Interviewer: What surface does the binder cover?

Designer: A mostly helical patch of 4-hydroxy-4-methyl-2-oxoglutarate aldolase from Pseudomonas, with exposed hydrophobic side chains bordered by charged ones. The 63-residue minibinder lays two helices across it. Every structure and binding effect here is a model's prediction, presumably a sensible guess, but never measured.

Interviewer: The target's sequence is: MTTCSSRVSTADLCDLYWDSIGPNIQQAFPGLVSLGGKRTCAGRAMTVTCVDDNVLIRELVSSPGNGQVLVIDGGASANRALLGDVQTAKAMNNGWAGLVINGYVRDRELLALLPFAVFALGTVPLRPLKTGAGHLGGAVSFLNITIAQGDWVYVDSDGLIVSKRALELPAEALTEQ

The starting binder is: QDPDDDDDGDAAERDRAILALLENRYNAALRDDDDEGADEDDVRDILEMMRQLRRRMRRRRAQ

A model of the two together, with the target as the first chain:
């Protein structure tokens, strides 16, 4: 039996879970733009912090994603891109649901050709450093939200919401085309 | 658990999209005048992923 993949927007989820907005569901401030060929994703967060450097990102995308969203806190630094099309393709190949990046990426035109979700602050052309700086896991804070490893993230062109629990999809949304 | 025939269509589309991107990148890396911007670790990842994808797509056809 195949579950119908109707996409419920972040706005619809906020309406449905109106009473949970606050301590249980956070809404990020604006700032993320959709750069991949897929404009929505959802999943449990795997978190990493790295500024101007992508060694830890390369290690994570080499691992099975298992439908997780990789949440990268680059400190909003525009000094260098954190990744481009090749590492994004690797994340897609390894089963990640998408990337959410407090920072900048590159190869925008090629990212748009991959049917994969990439959300970032924008693009810059300089490649990242490879010093290994940063740390895996833990909580990351940006755009007025905090995402702990394992939190549920839902992102589309309207924005990003974060929940401690998986948000149930309503039956009506599952049946709509 | 049923056979995974239906999932093969989405997986095949994903594999083709990735392979097309990687082939284009690899051909660019083979040009005589490679730019200093080429990331050698990316070239290694390109080659490994192309091998994996081609093997996976070959196995899918043999089924």
């Amino acid at each position: 039996m195949t579950t119908c993949s109707s996409r419920v927007s972040t706005a619809d989820l906020c309406d449905l879970y109106w009473d949970s907005i606050g301590p249980n569901i956070q809404q990020a401030f604006p700032g993320l733009v959709s750069l991949g060929g897929k404009r929505t994703c959802a999943g449990r967060a795997m978190t990493v912090t790295c500024v101007d450097d992508n060694v830890l990102i390369r290690e994570l995308v080499s691992s099975p994603g298992n439908g997780q969203v990789l949440v990268i806190d680059g400190g909003a630094s525009a000094n260098r891109a954190l990744l481009g099309d090749v590492q994004t393709a690797k994340a897609m190949n390894n089963g990640w649901a998408g990337l959410v990046i407090n920072g900048y990426v590159r190869d925008r035109e090629l990212l748009a050709l991959l049917p994969f979700a990439v959300f970032a602050l924008g693009t810059v052309p300089l490649r990242p450093l490879k010093t290994g700086a940063g740390h895996l896991g833990g909580a990351v804070s940006f755009l007025n939200i905090t995402i702990a490893q394992g939190d549920w993230v839902y992102v589309d062109s309207d924005g990003l919401i974060v929940s401690k629990r998986a948000l149930e999809l309503p039956a009506e949304a599952l049946t709509e085309q | 658990q049923d056979p995974d025939d239906d999932d093969d269509g989405d997986a095949a589309e994903r594999d083709r999209a990735i392979l097309a991107l990687l082939e284009n990148r690899y051909n660019a890396a083979l040009r005589d005048d490679d730019d200093e911007g080429a990331d050698e670790d990316d070239v290694r990842d390109i080659l490994e992923m192309m091998r994996q994808l081609r093997r996976r797509m070959r196995r899918r056809r043999a089924q």

The first mutant has I to S at position 18 and A to W at position 38. What do the old residues touch?

Designer: The binder's I18, on the first helix, rests against the target's M92 and N93, while A38, in a loop, grazes the target's R127. Predicted affinity falls. The mutant cannot be placed reliably, perhaps because serine gives up hydrophobic contact, though the bulky tryptophan could also contribute.

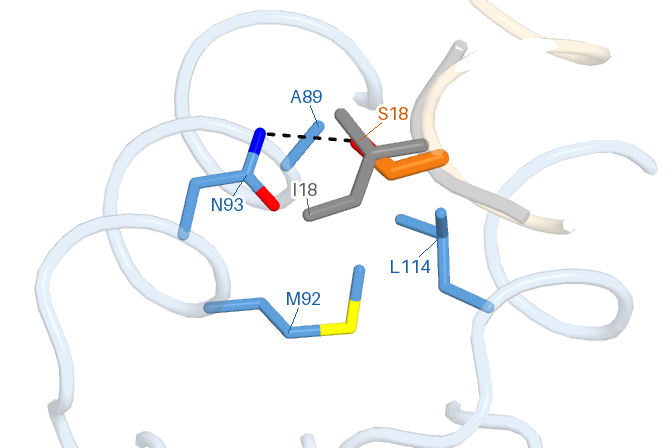
I to S at position 18 near target A89, M92, N93 and L114, with the old side chain gray, the new one orange and the target blue. Here and below, any dashes link polar atoms that lie close in one sampled model; a bond that most other predictions lack is treated as absent in the text.

Interviewer: What about D to T at position 6, A to V at position 38 and Q to Y at position 52?

Designer: Loop residue D6 has no lasting contact, A38 skims R127, and Q52, on the second helix, hydrogen-bonds to the target's N93. The mutant underperforms in silico. None of the new residues holds onto the target, so the lost hydrogen bond is a plausible cause.

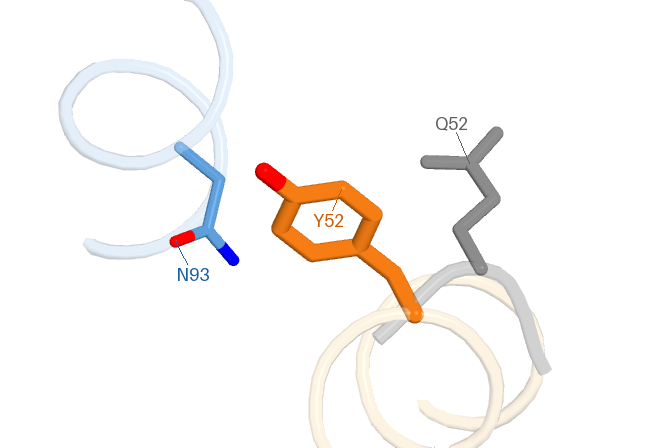
Q to Y at position 52, beside target N93.

Interviewer: And R to Y at position 14 with Q to H at position 52?

Designer: R14, on the first helix, lies against the target's M92, and Q52 bonds to N93. The pair is expected to hurt. The binding arrangement becomes uncertain; possibly neither ring can stand in for a flexible polar side chain.

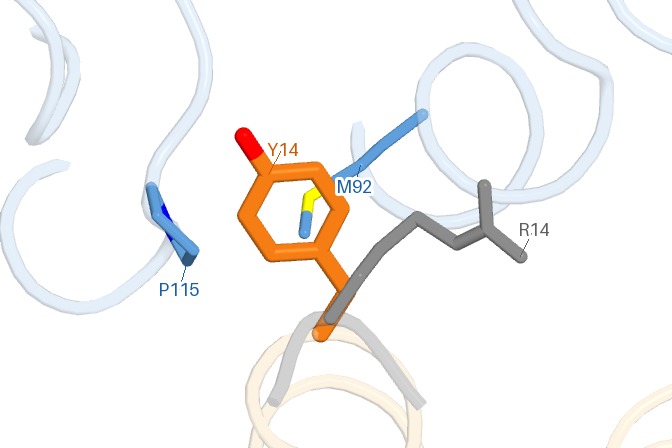
R to Y at position 14, near target M92 and P115.

Interviewer: Take D to Q at position 39, M to Q at position 49 and R to K at position 56.

Designer: Loop residue D39 forms a salt bridge with the target's K130. On the second helix, M49 leans on the target's K90 and R56 hydrogen-bonds to N93. Predicted affinity falls sharply, and no dependable complex emerges. Three interactions are disturbed at once, so the blame cannot be divided.

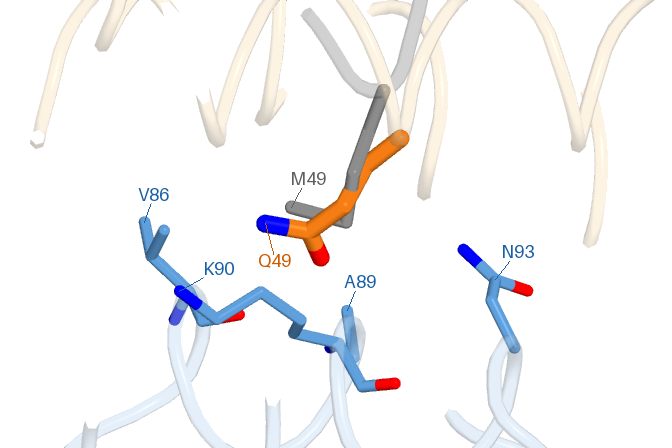
M to Q at position 49, among target V86, A89, K90 and N93.

Interviewer: How about D to T at position 2, R to E at position 14 and A to V at position 38?

Designer: D2 has no regular partner, R14 meets M92, and A38 brushes R127. This mutant outperforms in silico and becomes the parent. E14 still touches M92, T2 and V38 make no persistent contact, and the binder's L21 now reaches the target's L110. Reversing the charge at 14 may suit the surroundings, but that mutation is not isolated.

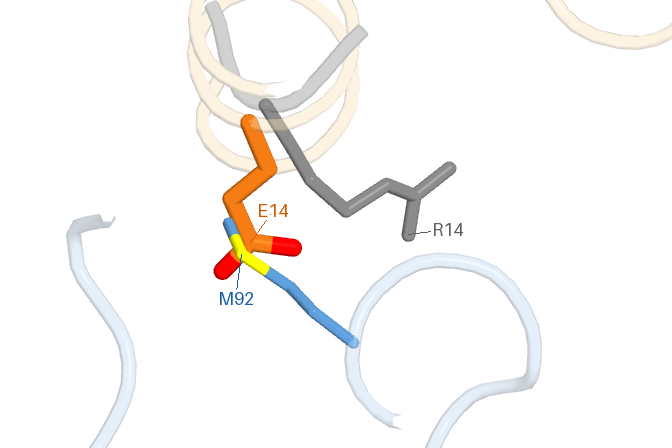
R to E at position 14, beside target M92.

Interviewer: What happens with I to L at position 18 and D to E at position 42?

Designer: I18 contacts M92 and N93. D42, on the second helix, pairs with the target's R58, touches V86 and hydrogen-bonds to Q87. The mutant is expected to be a much weaker binder, and its placement is unresolved. Both mutations are conservative, but glutamate's extra length could upset that polar network.

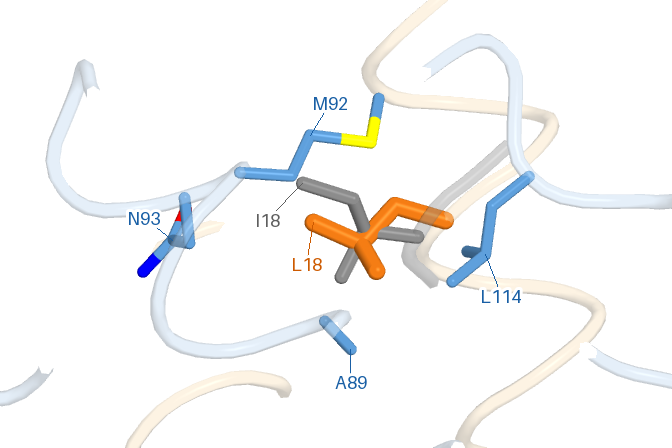
I to L at position 18, near target A89, M92, N93 and L114.

Interviewer: Suppose I to L at position 18 comes with L to F at position 21.

Designer: I18 sits on M92 and N93, and L21, along the same helix, on the target's D85, L110 and L114. Predicted affinity rises, and both mutations carry forward. L18 adds the target's A89 and F21 adds L113. The binder's M49 gains A89 and N93, although its R25 loses a salt bridge to D107. The larger ring probably covers the leucine cluster better. Since L18 is accommodated here, suspicion for the previous mutant shifts toward E42.

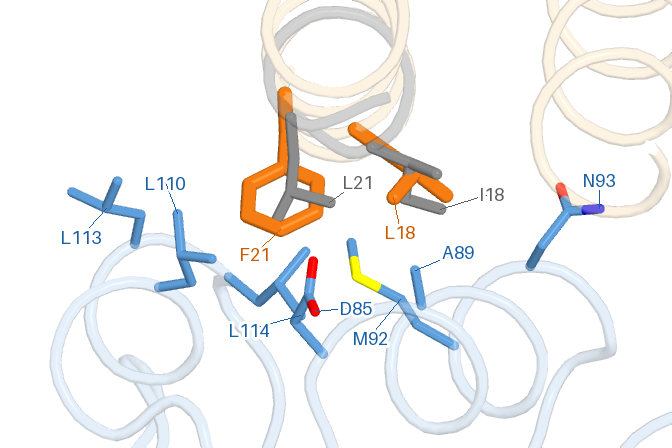
L to F at position 21 and I to L at position 18, with target D85, A89, M92, N93, L110, L113 and L114.

Interviewer: Then L to W at position 18 and F to K at position 21?

Designer: L18 covers A89, M92 and N93, while F21 spans D85 and the three leucines. These mutations are expected to hurt badly. The binder shifts: W18 takes over the leucines and hydrogen-bonds to D85, and K21 keeps only L110. R25 regains D107 but nears the target's like-charged R106, and the binder's D42 and I46 leave V86. Tryptophan seems to claim the hydrophobic patch at the second helix's expense.

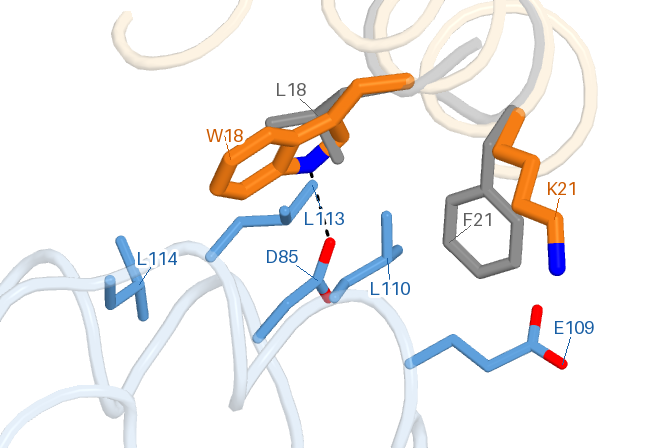
L to W at position 18 and F to K at position 21 near target D85, E109, L110, L113 and L114, with the old binder laid onto the new pose.

Interviewer: What of L to I at position 18 with D to S at position 45?

Designer: L18 has those same partners. D45, on the second helix, bridges to R58 and K90 and hydrogen-bonds to Q87. Predicted affinity falls steeply, with no trustworthy structure to inspect. Earlier parents tolerate I18, so the likelier cause is removing a negative charge between two positive ones.

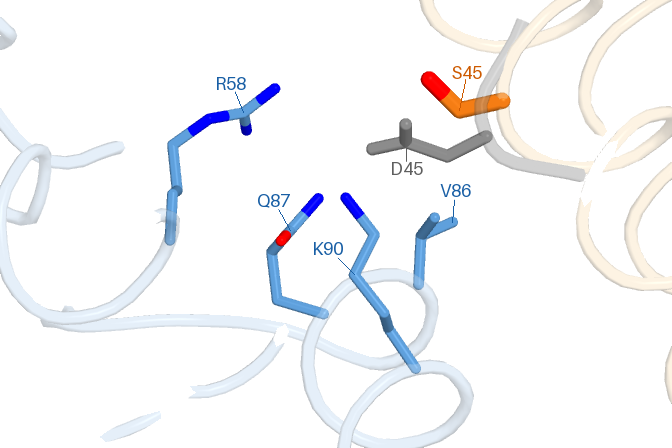
D to S at position 45, laid onto the parent's pose near target R58, V86, Q87 and K90.

Interviewer: And E to D at position 14 with M to F at position 49?

Designer: E14 touches M92, and M49 nestles against A89, K90 and N93. The mutant underperforms heavily in silico. Its position on the target is unclear. Aspartate may be too short, or a rigid ring may fit poorly where methionine can bend.

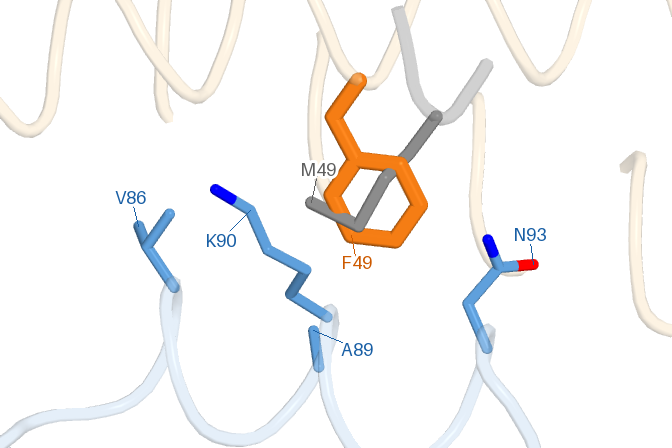
M to F at position 49, among target V86, A89, K90 and N93.

Interviewer: Consider D to Y at position 42 and I to Y at position 46.

Designer: Both old residues touch V86, and D42 also engages R58 and Q87. A far weaker binder is expected. Both tyrosines contact V86, and Y46 hydrogen-bonds to D85, but position 42 loses its polar partners. D39 also lets go of K130, and D45 of Q87. The added bulk apparently disrupts the polar network.

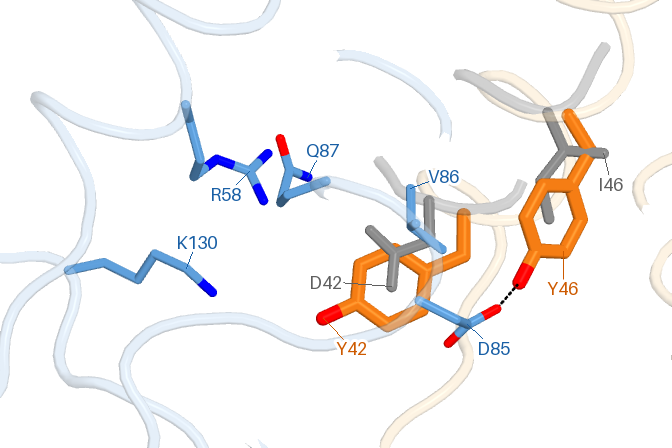
D to Y at position 42 and I to Y at position 46, with target R58, D85, V86, Q87 and K130.

Interviewer: How does L to W at position 18 fare with R to I at position 56?

Designer: L18 lies over A89, M92 and N93, and R56 bonds to N93. Predicted affinity falls a long way, and the complex is poorly defined. Tryptophan may be too large, and isoleucine's side chain cannot hydrogen-bond.

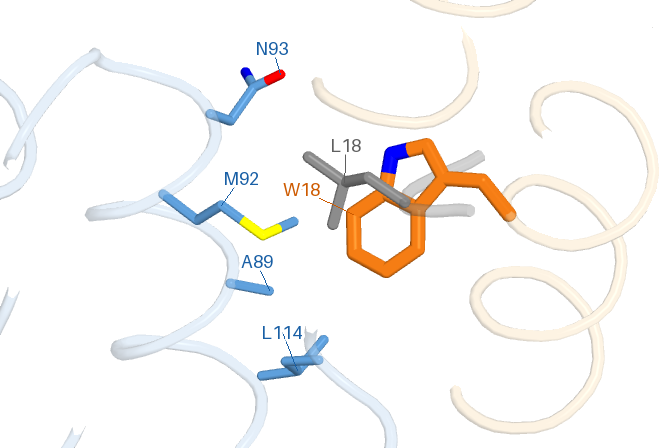
L to W at position 18, near target A89, M92, N93 and L114.

Interviewer: What about A to V at position 17 and L to V at position 53?

Designer: In this parent, A17 on the first helix only skims the target's P115, and L53 on the second grazes N93. The pair is expected to help, giving a new parent. V17 settles against P115, V53 stays marginal, and L18 loses A89. Better hydrophobic contact with the proline is the likely gain, though the mutations come together.

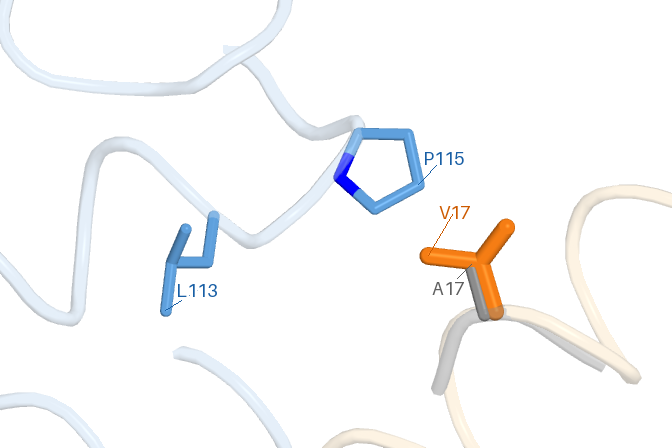
A to V at position 17, beside target L113 and P115.

Interviewer: And L to E at position 18, G to A at position 37 and D to G at position 41?

Designer: L18 contacts M92 and N93, loop residue G37 has no stable partner, and D41, on the second helix, pairs with K130. In silico, this mutant underperforms severely. It finds no convincing placement. Charge beside M92 could be costly, as could a helix-loosening glycine.

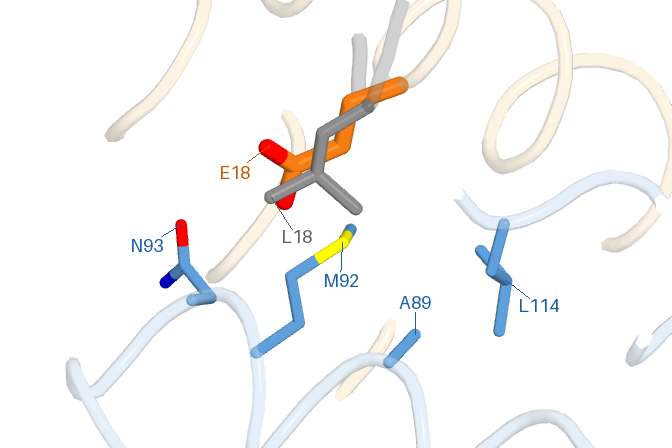
L to E at position 18, near target A89, M92, N93 and L114.

Interviewer: What comes of Q to P at position 1 and D to T at position 39?

Designer: Q1 has no consistent contact, and D39 now only brushes K130. Predicted affinity is essentially unchanged, so the parent stays. Neither new residue engages the target, and D41 loses its bridge to K130, suggesting that this link is dispensable.

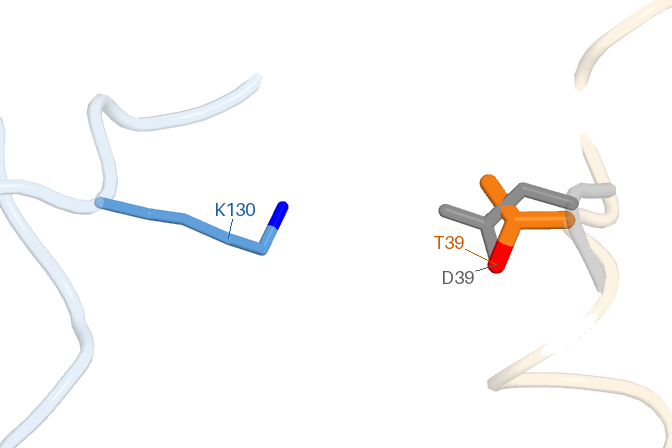
D to T at position 39, near target K130.

Interviewer: How about L to F at position 22 and R to N at position 56?

Designer: L22, on the first helix, scarcely reaches A89, and R56 bonds to N93. This is expected to hurt considerably. F22 and L18 both gain A89, but M49 loses it, F21 loses L113, and N56 only grazes N93. The ring may displace its neighbours, while asparagine looks too short.

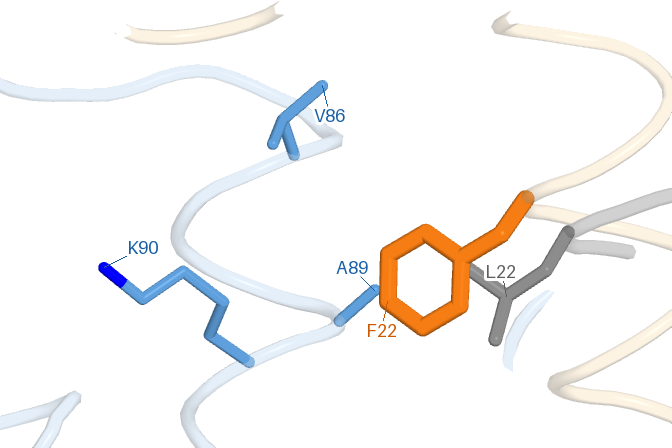
L to F at position 22, near target V86, A89 and K90.

Interviewer: And L to N at position 18 with D to R at position 39?

Designer: L18 rests on M92 and N93, and D39 skims K130. The mutant is expected to be a much weaker binder, with no reliable fit. Asparagine sacrifices hydrophobic contact, and arginine might repel K130.

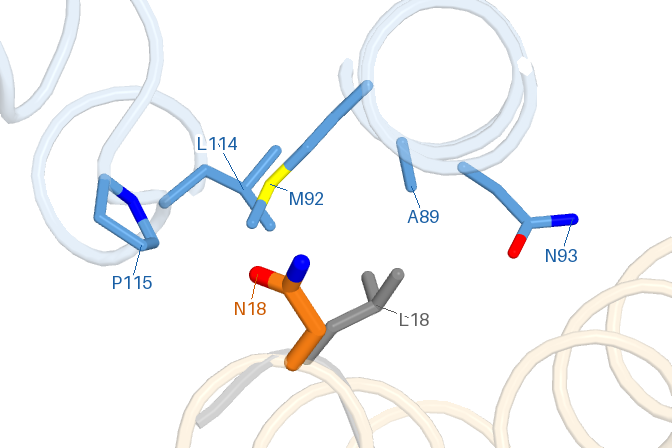
L to N at position 18, laid onto the parent's pose near target A89, M92, N93, L114 and P115.

Interviewer: Which design comes out best?

Designer: The parent carrying T2, E14, V17, L18, F21, V38 and V53. Its predicted affinity is far above the start's, and its interface is confidently modelled. The sequence is: QTPDDDDDGDAAEEDRVLLAFLENRYNAALRDDDDEGVDEDDVRDILEMMRQVRRRMRRRRAQ

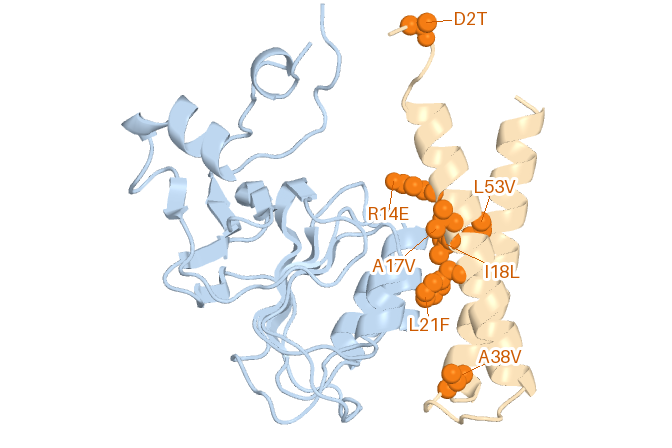
The final complex, with the target pale blue, the binder pale orange and side chains that differ from the start as orange spheres.

Interviewer: So what does this target want?

Designer: On the binder's first helix, the predictions favor fitted hydrophobic side chains: V17 against the target's P115, L18 against M92 and N93, and F21 over L110, L113 and L114. Charged residues flank them, with E14 pairing with the target's K38 in the final model and R25 with D85.

On the second helix, they favor D45 between the target's R58 and K90, D42 and I46 against V86, and flexible M49 over A89, K90 and N93. Q52 and R56 supply long polar side chains that hydrogen-bond to N93.

They disfavor polar residues or tryptophan at 18, lysine at 21, aromatic rings at 22, 42, 46 or 49, and disturbing D45 or the bonds to N93. Each warning comes from combined mutations, so it is firmer for the combination than for any single residue.